Engineer: The target is bacterioferritin from Sporomusa: MKGNPQLIETLNSLLADELSAINQYIVHSEMCANWGYDKLHNRFEQRAISEMKHAEKLIARILFLEGTPIVSKLKEIHIGSDIPKQLEYDHAAEEGAIAAYNAAIKLAGDVNDFATREILEEILNDEDRHIDGIEELQDQISHMTLPIFLTTQVE

The starting design is a 63-residue minibinder: SDSYRLFKRFNSELAKLQDGGTEEEVDKLIDYFEKRIDDDDDEFVKSFLKILKLLKKQKKKNQ

Computed backbone of the complex, before any changes:
Amino acid sequence: MKGNPQLIETLNSLLADELSAINQYIVHSEMCANWGYDKLHNRFEQRAISEMKHAEKLIARILFLEGTPIVSKLKEIHIGSDIPKQLEYDHAAEEGAIAAYNAAIKLAGDVNDFATREILEEILNDEDRHIDGIEELQDQISHMTLPIFLTTQVE
Amino acid sequence: SDSYRLFKRFNSELAKLQDGGTEEEVDKLIDYFEKRIDDDDDEFVKSFLKILKLLKKQKKKNQ
Repeated sequence: MKGNPQLIETLNSLLADELSAINQYIVHSEMCANWGYDKLHNRFEQRAISEMKHAEKLIARILFLEGTPIVSKLKEIHIGSDIPKQLEYDHAAEEGAIAAYNAAIKLAGDVNDFATREILEEILNDEDRHIDGIEELQDQISHMTLPIFLTTQVE
Repeated sequence: SDSYRLFKRFNSELAKLQDGGTEEEVDKLIDYFEKRIDDDDDEFVKSFLKILKLLKKQKKKNQ
């Protein structure tokens, strides 16, 4: 089925965002593993896996709409030198994703592609869960201090 | 970690495939990742394979 060209362009922009997020989250995950914080390592890795599944859905939808997936164009990523900075950058990435998915959901509706809108709404729900999980960690650090929080992240 | 190393490999190969990789090159990459699936399958490897197979379909359609 031939899709709306502006929607396909938007899906490719979201795909670039997802591929960039995977890179950022997996680097943060490996940094936590290197520091010995295995719980944070696993948590950040699971978020990166979630973003990879979003990339799969976007690629499949672009192909169904007879578009060409663009997988070689990544956006700037931000690597935090410590765990509070990693959470800050990851929170900003999730905020940006939520805004971009909301705009794409509106566009999908405006061009009467409700099947694409449903796919994007499912992904948006995951991004809401991601940002809630990041905020939970930030709250824990605020409540108990970073050194105490980190004692709970060693396995 | 193996996941990080495999993901870096995946990104590098995706860029090459986008810019003119052949179906044979895609098949070789699929085979590489299929051999890295074991009893404790990595969710990244599974996702990598699914994406590669989708891109293979695109190359056949464009040929």

Where do they meet?

Analyst: Binder helix 1 runs from target Glu30 past Ile26, Asn23 and Ile22 to the loop at Pro69 to Ser72. Helix 3 follows target Ile49, Met52, Lys53, Glu56, Ile59 and Leu63. All structures and outcomes here are computed, not measured.

Engineer: What does the binder mutation N11R do?

Analyst: Predicted affinity is essentially unchanged, so the baseline stays. Binder Asn11 hydrogen-bonds to target Asn23, while the longer arginine rests against target Leu74 instead, apparently an even trade.

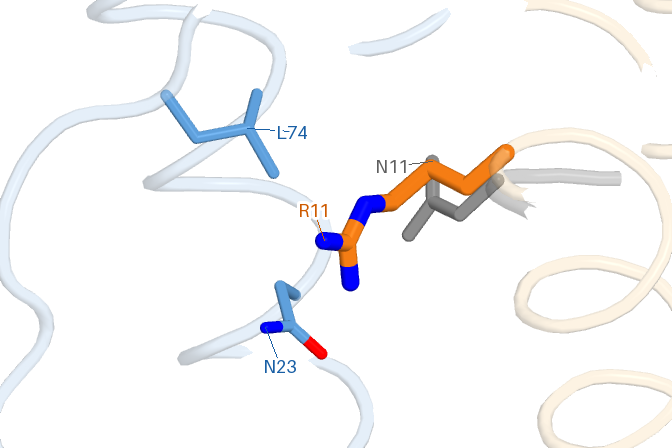
N11R, with the old side chain gray, the new one orange, and target Asn23 and Leu74 blue. Here and below, any dashes link polar atoms that lie close in one sampled model; the discussion ignores those that don't recur across predictions.

Engineer: And S47T, in helix 3?

Analyst: It is expected to help and enters the baseline. Threonine gives up serine's hydrogen bond to target Glu56 but touches Lys53 as well as Met52. Its extra methyl group may suit the hydrocarbon parts of those side chains.

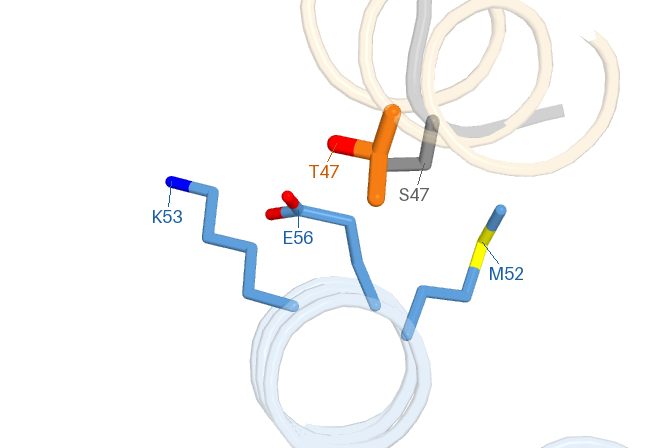
S47T beside target Met52, Lys53 and Glu56.

Engineer: How about Q18F with L55N?

Analyst: Predicted affinity falls steeply, and no reliable pose emerges. Binder Gln18 hydrogen-bonds to the backbone of target Pro69, Val71 and Ser72, which a phenylalanine ring cannot do. Asparagine also replaces binder Leu55's nonpolar surface against target Val71. Either could be responsible.

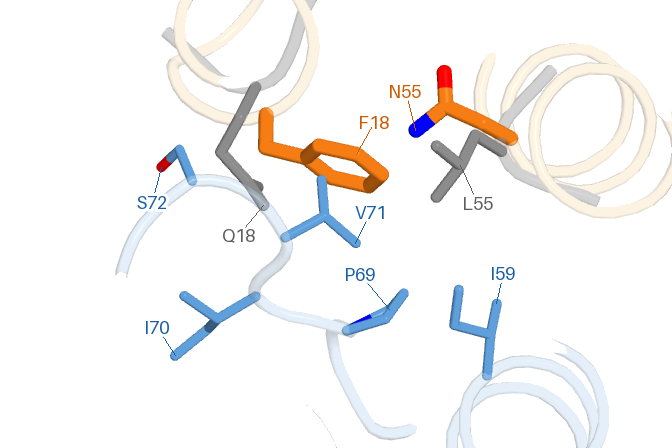
Q18F and L55N laid onto the earlier pose, near target Ile59 and Pro69 to Ser72.

Engineer: What about Q58W?

Analyst: This candidate is a better predicted binder and becomes the baseline. Near the end of helix 3, tryptophan keeps glutamine's contacts with target Leu63 and Pro69 and adds Thr68. The broad ring probably covers more of this junction between helix and loop.

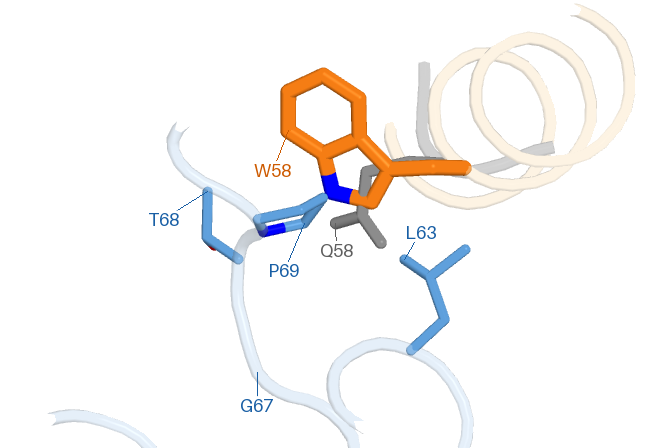
Q58W with target Leu63, Gly67, Thr68 and Pro69.

Engineer: And F7Y together with T47A?

Analyst: The pair is expected to hurt. Tyrosine meets target Ile22, Asn23 and Ile26 just as phenylalanine does, but alanine no longer reaches target Lys53. Binder Phe10 also loses target Leu19 and Met52. Reduced packing may matter, though neither mutation is isolated.

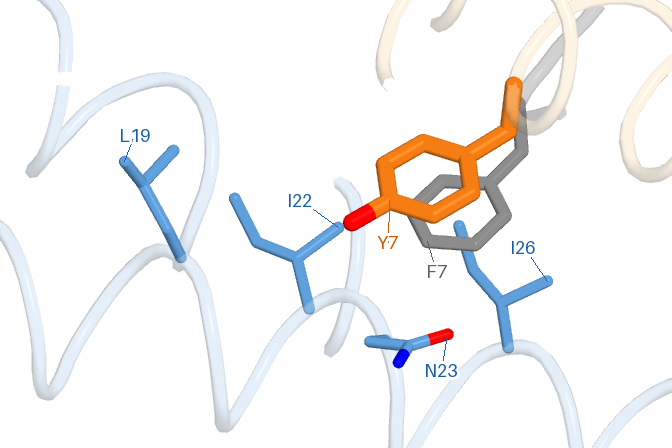
F7Y among target Leu19, Ile22, Asn23 and Ile26.

Engineer: What happens with F10Q and L55D?

Analyst: The candidate underperforms badly in silico, with no dependable placement. Binder Phe10 lies against target Leu19 and Met52, while binder Leu55 only grazes target Ile59, Pro69 and Val71. Polar replacements plausibly suit these greasy surroundings poorly, and might disturb the binder's own fold.

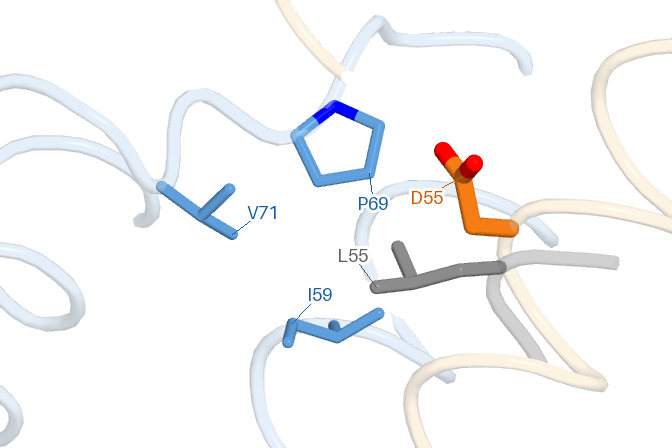
L55D near target Ile59, Pro69 and Val71.

Engineer: And Y4F with A15D, both in helix 1?

Analyst: Predicted affinity rises, and both carry forward. Position 4 keeps target Glu30 but loses Ile26, and position 15 still only brushes target Ser72. Binder Gln18 gains a hydrogen bond to that serine, but the contacts offer no clear explanation.

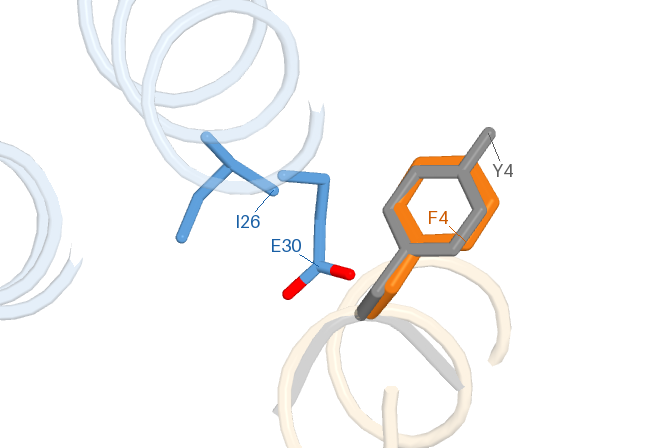
Y4F beside target Ile26 and Glu30.

Engineer: How do F4W and F7H fare?

Analyst: They make a much poorer predicted binder. Tryptophan adds target Ile26 and Val27, and histidine keeps its predecessor's neighbors while hydrogen-bonding to target Asn23. These gains don't explain the result, though burying polar histidine beside two isoleucines may be costly.

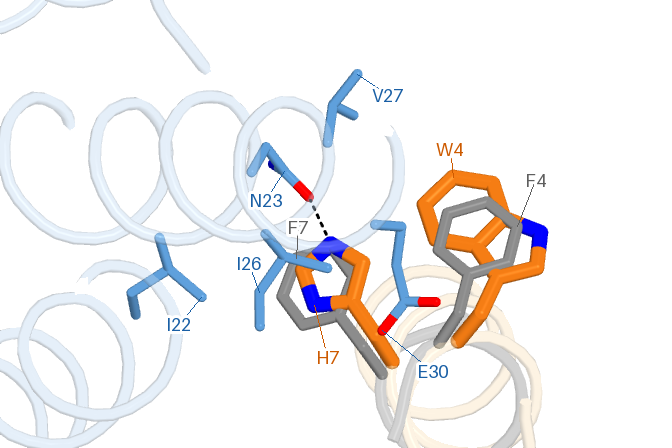
F7H and F4W with target Ile22, Asn23, Ile26, Val27 and Glu30.

Engineer: What about F4I with L54S?

Analyst: Predicted affinity falls sharply, and the binder's position becomes uncertain. In the baseline, binder Phe4 touches target Glu30, and binder Leu54 sits among target Glu56, Ile59, Ala60 and Leu63. Small, polar serine probably cannot cover that patch, although F4I may contribute too.

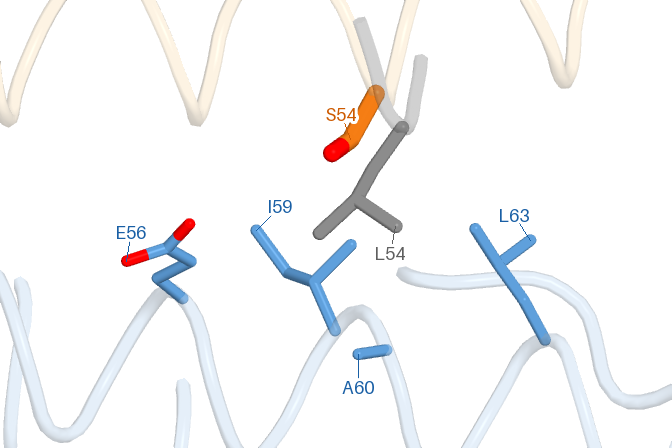
L54S facing target Glu56, Ile59, Ala60 and Leu63.

Engineer: And F7Y paired with K50R?

Analyst: This candidate underperforms in silico. Tyrosine adds a hydrogen bond to target Asn23, and arginine a salt bridge to target Glu56. However, binder Gln18 loses a hydrogen bond to target Ser72, and binder Ile51 leaves target Ile59, which may outweigh the additions.

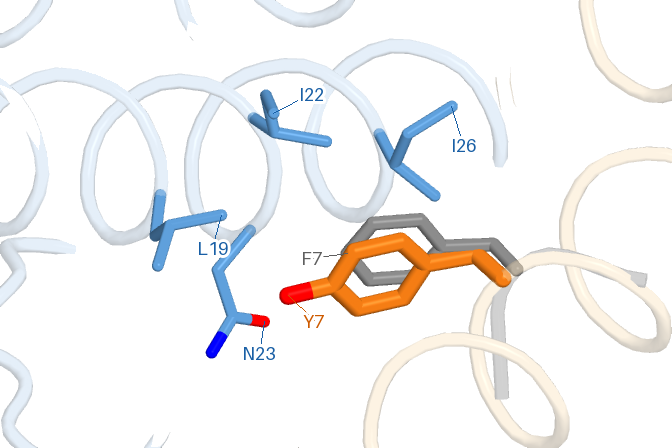
F7Y beside target Leu19, Ile22, Asn23 and Ile26.

Engineer: What does N11R do alongside F44M?

Analyst: The pair outperforms the baseline in silico, and both are kept. Arginine trades target Asn23 for Leu74 and a hydrogen bond to the Val71 backbone. Flexible methionine retains target Ile49 and Met52 and adds Glu45. Binder Phe48 replaces Phe10 against target Met52. N11R alone is neutral on the starting design, but lacks that backbone bond there, so the credit stays unresolved.

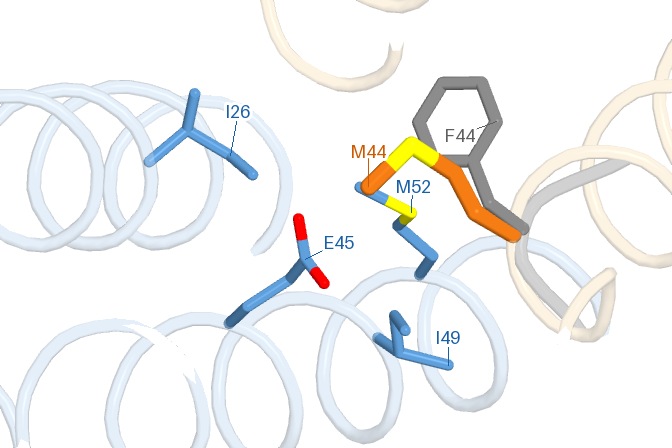
F44M with target Ile26, Glu45, Ile49 and Met52.

Engineer: And E43L by itself?

Analyst: It is expected to hurt severely, and no trustworthy complex appears. Binder Glu43, in helix 3, forms a salt bridge with target Lys53 that leucine cannot make. This single mutation suggests that the charge pairing matters.

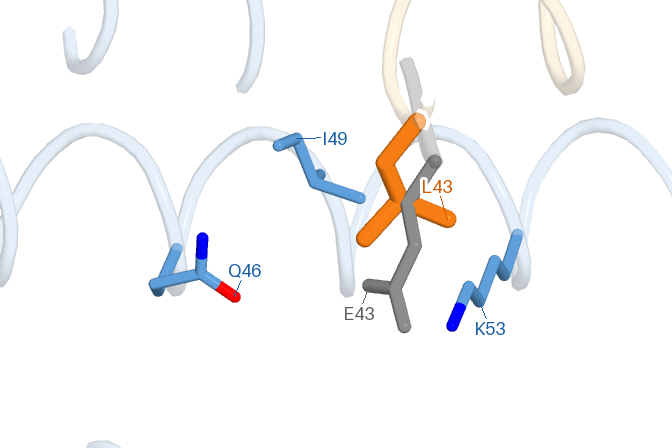
E43L near target Gln46, Ile49 and Lys53.

Engineer: How about T47P with K50R?

Analyst: That is a far poorer predicted binder. Proline still touches target Met52 and Lys53, and arginine pairs with target Glu56, but the bridge from binder Glu43 to target Lys53 disappears. Proline lacks a backbone amide hydrogen and may distort helix 3, though its effect isn't isolated.

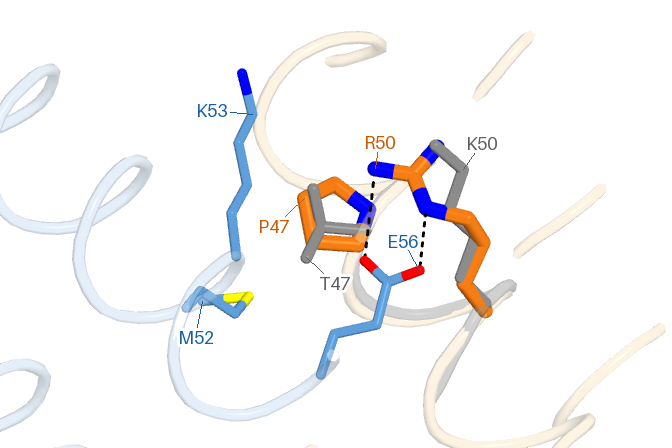
T47P and K50R with target Met52, Lys53 and Glu56.

Engineer: What about F48D and K50L?

Analyst: Predicted affinity falls a long way, leaving no credible pose. Aspartate puts a charge where binder Phe48 meets target Met52, and leucine removes the positive charge beside target Glu56. Either mismatch could account for it.

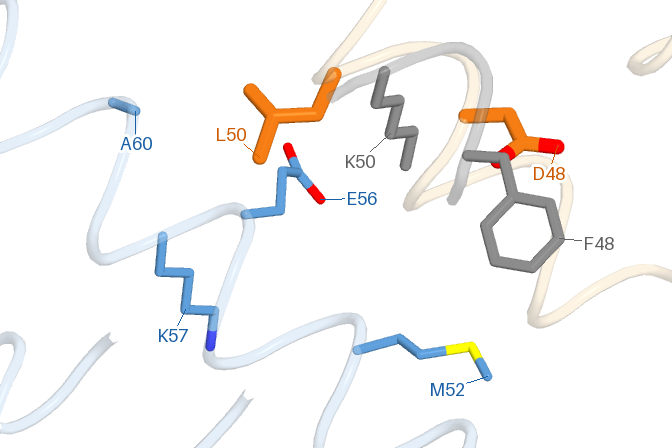
K50L and F48D laid onto the earlier pose, near target Met52, Glu56, Lys57 and Ala60.

Engineer: And L14W, in helix 1?

Analyst: It underperforms heavily in silico. Tryptophan keeps leucine's contact with target Val71 and hydrogen-bonds to its backbone, but binder Arg11 loses its own bond there, and binder Met44 loses target Glu45. The bulky ring may crowd the loop.

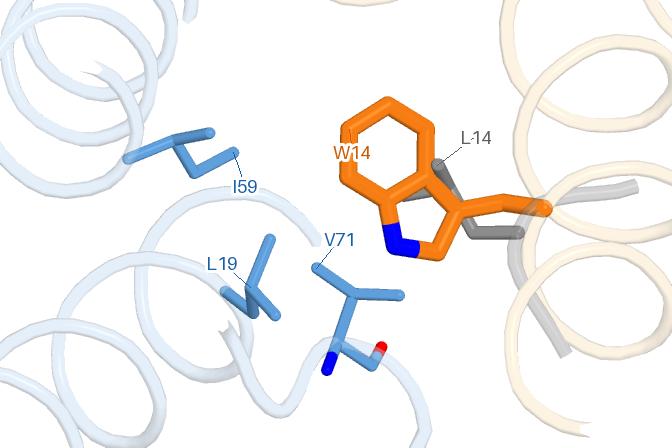
L14W among target Leu19, Ile59 and Val71.

Engineer: What does F7Y do with K61M?

Analyst: The pair is expected to help and joins the baseline. Tyrosine keeps target Ile22, Asn23, Ile26 and Met52 as neighbors and adds a hydrogen bond to Asn23. Binder Lys61 has no stable target contact, whereas methionine skims target Leu63. Since F7Y also appears in poorer candidates, its value may depend on context, or K61M may supply the gain.

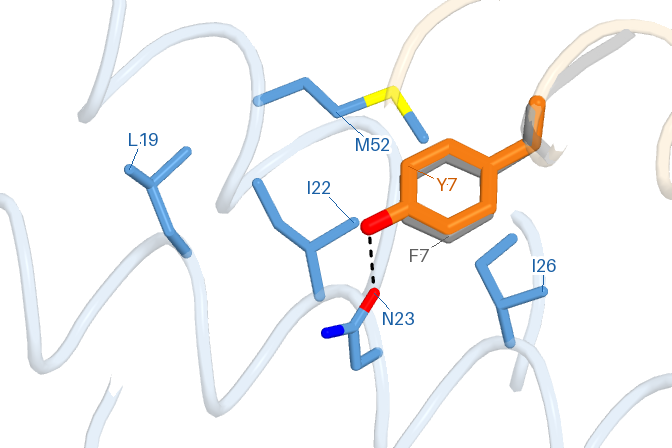
F7Y with target Leu19, Ile22, Asn23, Ile26 and Met52.

Engineer: Which design is best overall?

Analyst: That candidate, a far better predicted binder than the start, with a confidently modelled interface. It carries Y4F, F7Y, N11R, A15D, F44M, S47T, Q58W and K61M: SDSFRLYKRFRSELDKLQDGGTEEEVDKLIDYFEKRIDDDDDEMVKTFLKILKLLKKWKKMNQ

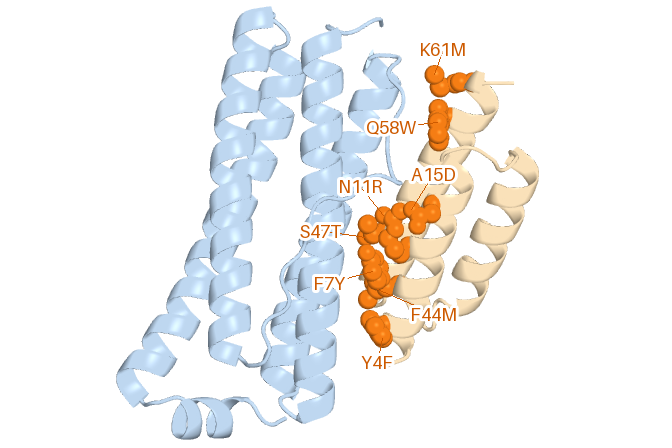
The final complex, with the target pale blue, the binder pale orange and mutated side chains as orange spheres.

Engineer: So what does this target want from a binder?

Analyst: On helix 1, the predictions favor phenylalanine at 4 and phenylalanine or tyrosine at 7, around target Ile26. Along the target's Val71 loop, they favor leucine at 14, flanked by arginine at 11 and glutamine at 18 for hydrogen bonds to the backbone.

On helix 3, they favor glutamate at 43 opposite target Lys53, and lysine at 50 beside target Glu56. Binder Met44, Thr47 and Phe48 gather around target Met52, while binder Leu54 and Trp58 give nonpolar cover to target Leu63.

Single mutations argue against leucine at 43 and tryptophan at 14. Paired mutations argue, less directly, against proline at 47, phenylalanine at 18, and polar residues at 10, 48, 54 or 55. An added hydrogen bond or salt bridge does not by itself ensure higher predicted affinity.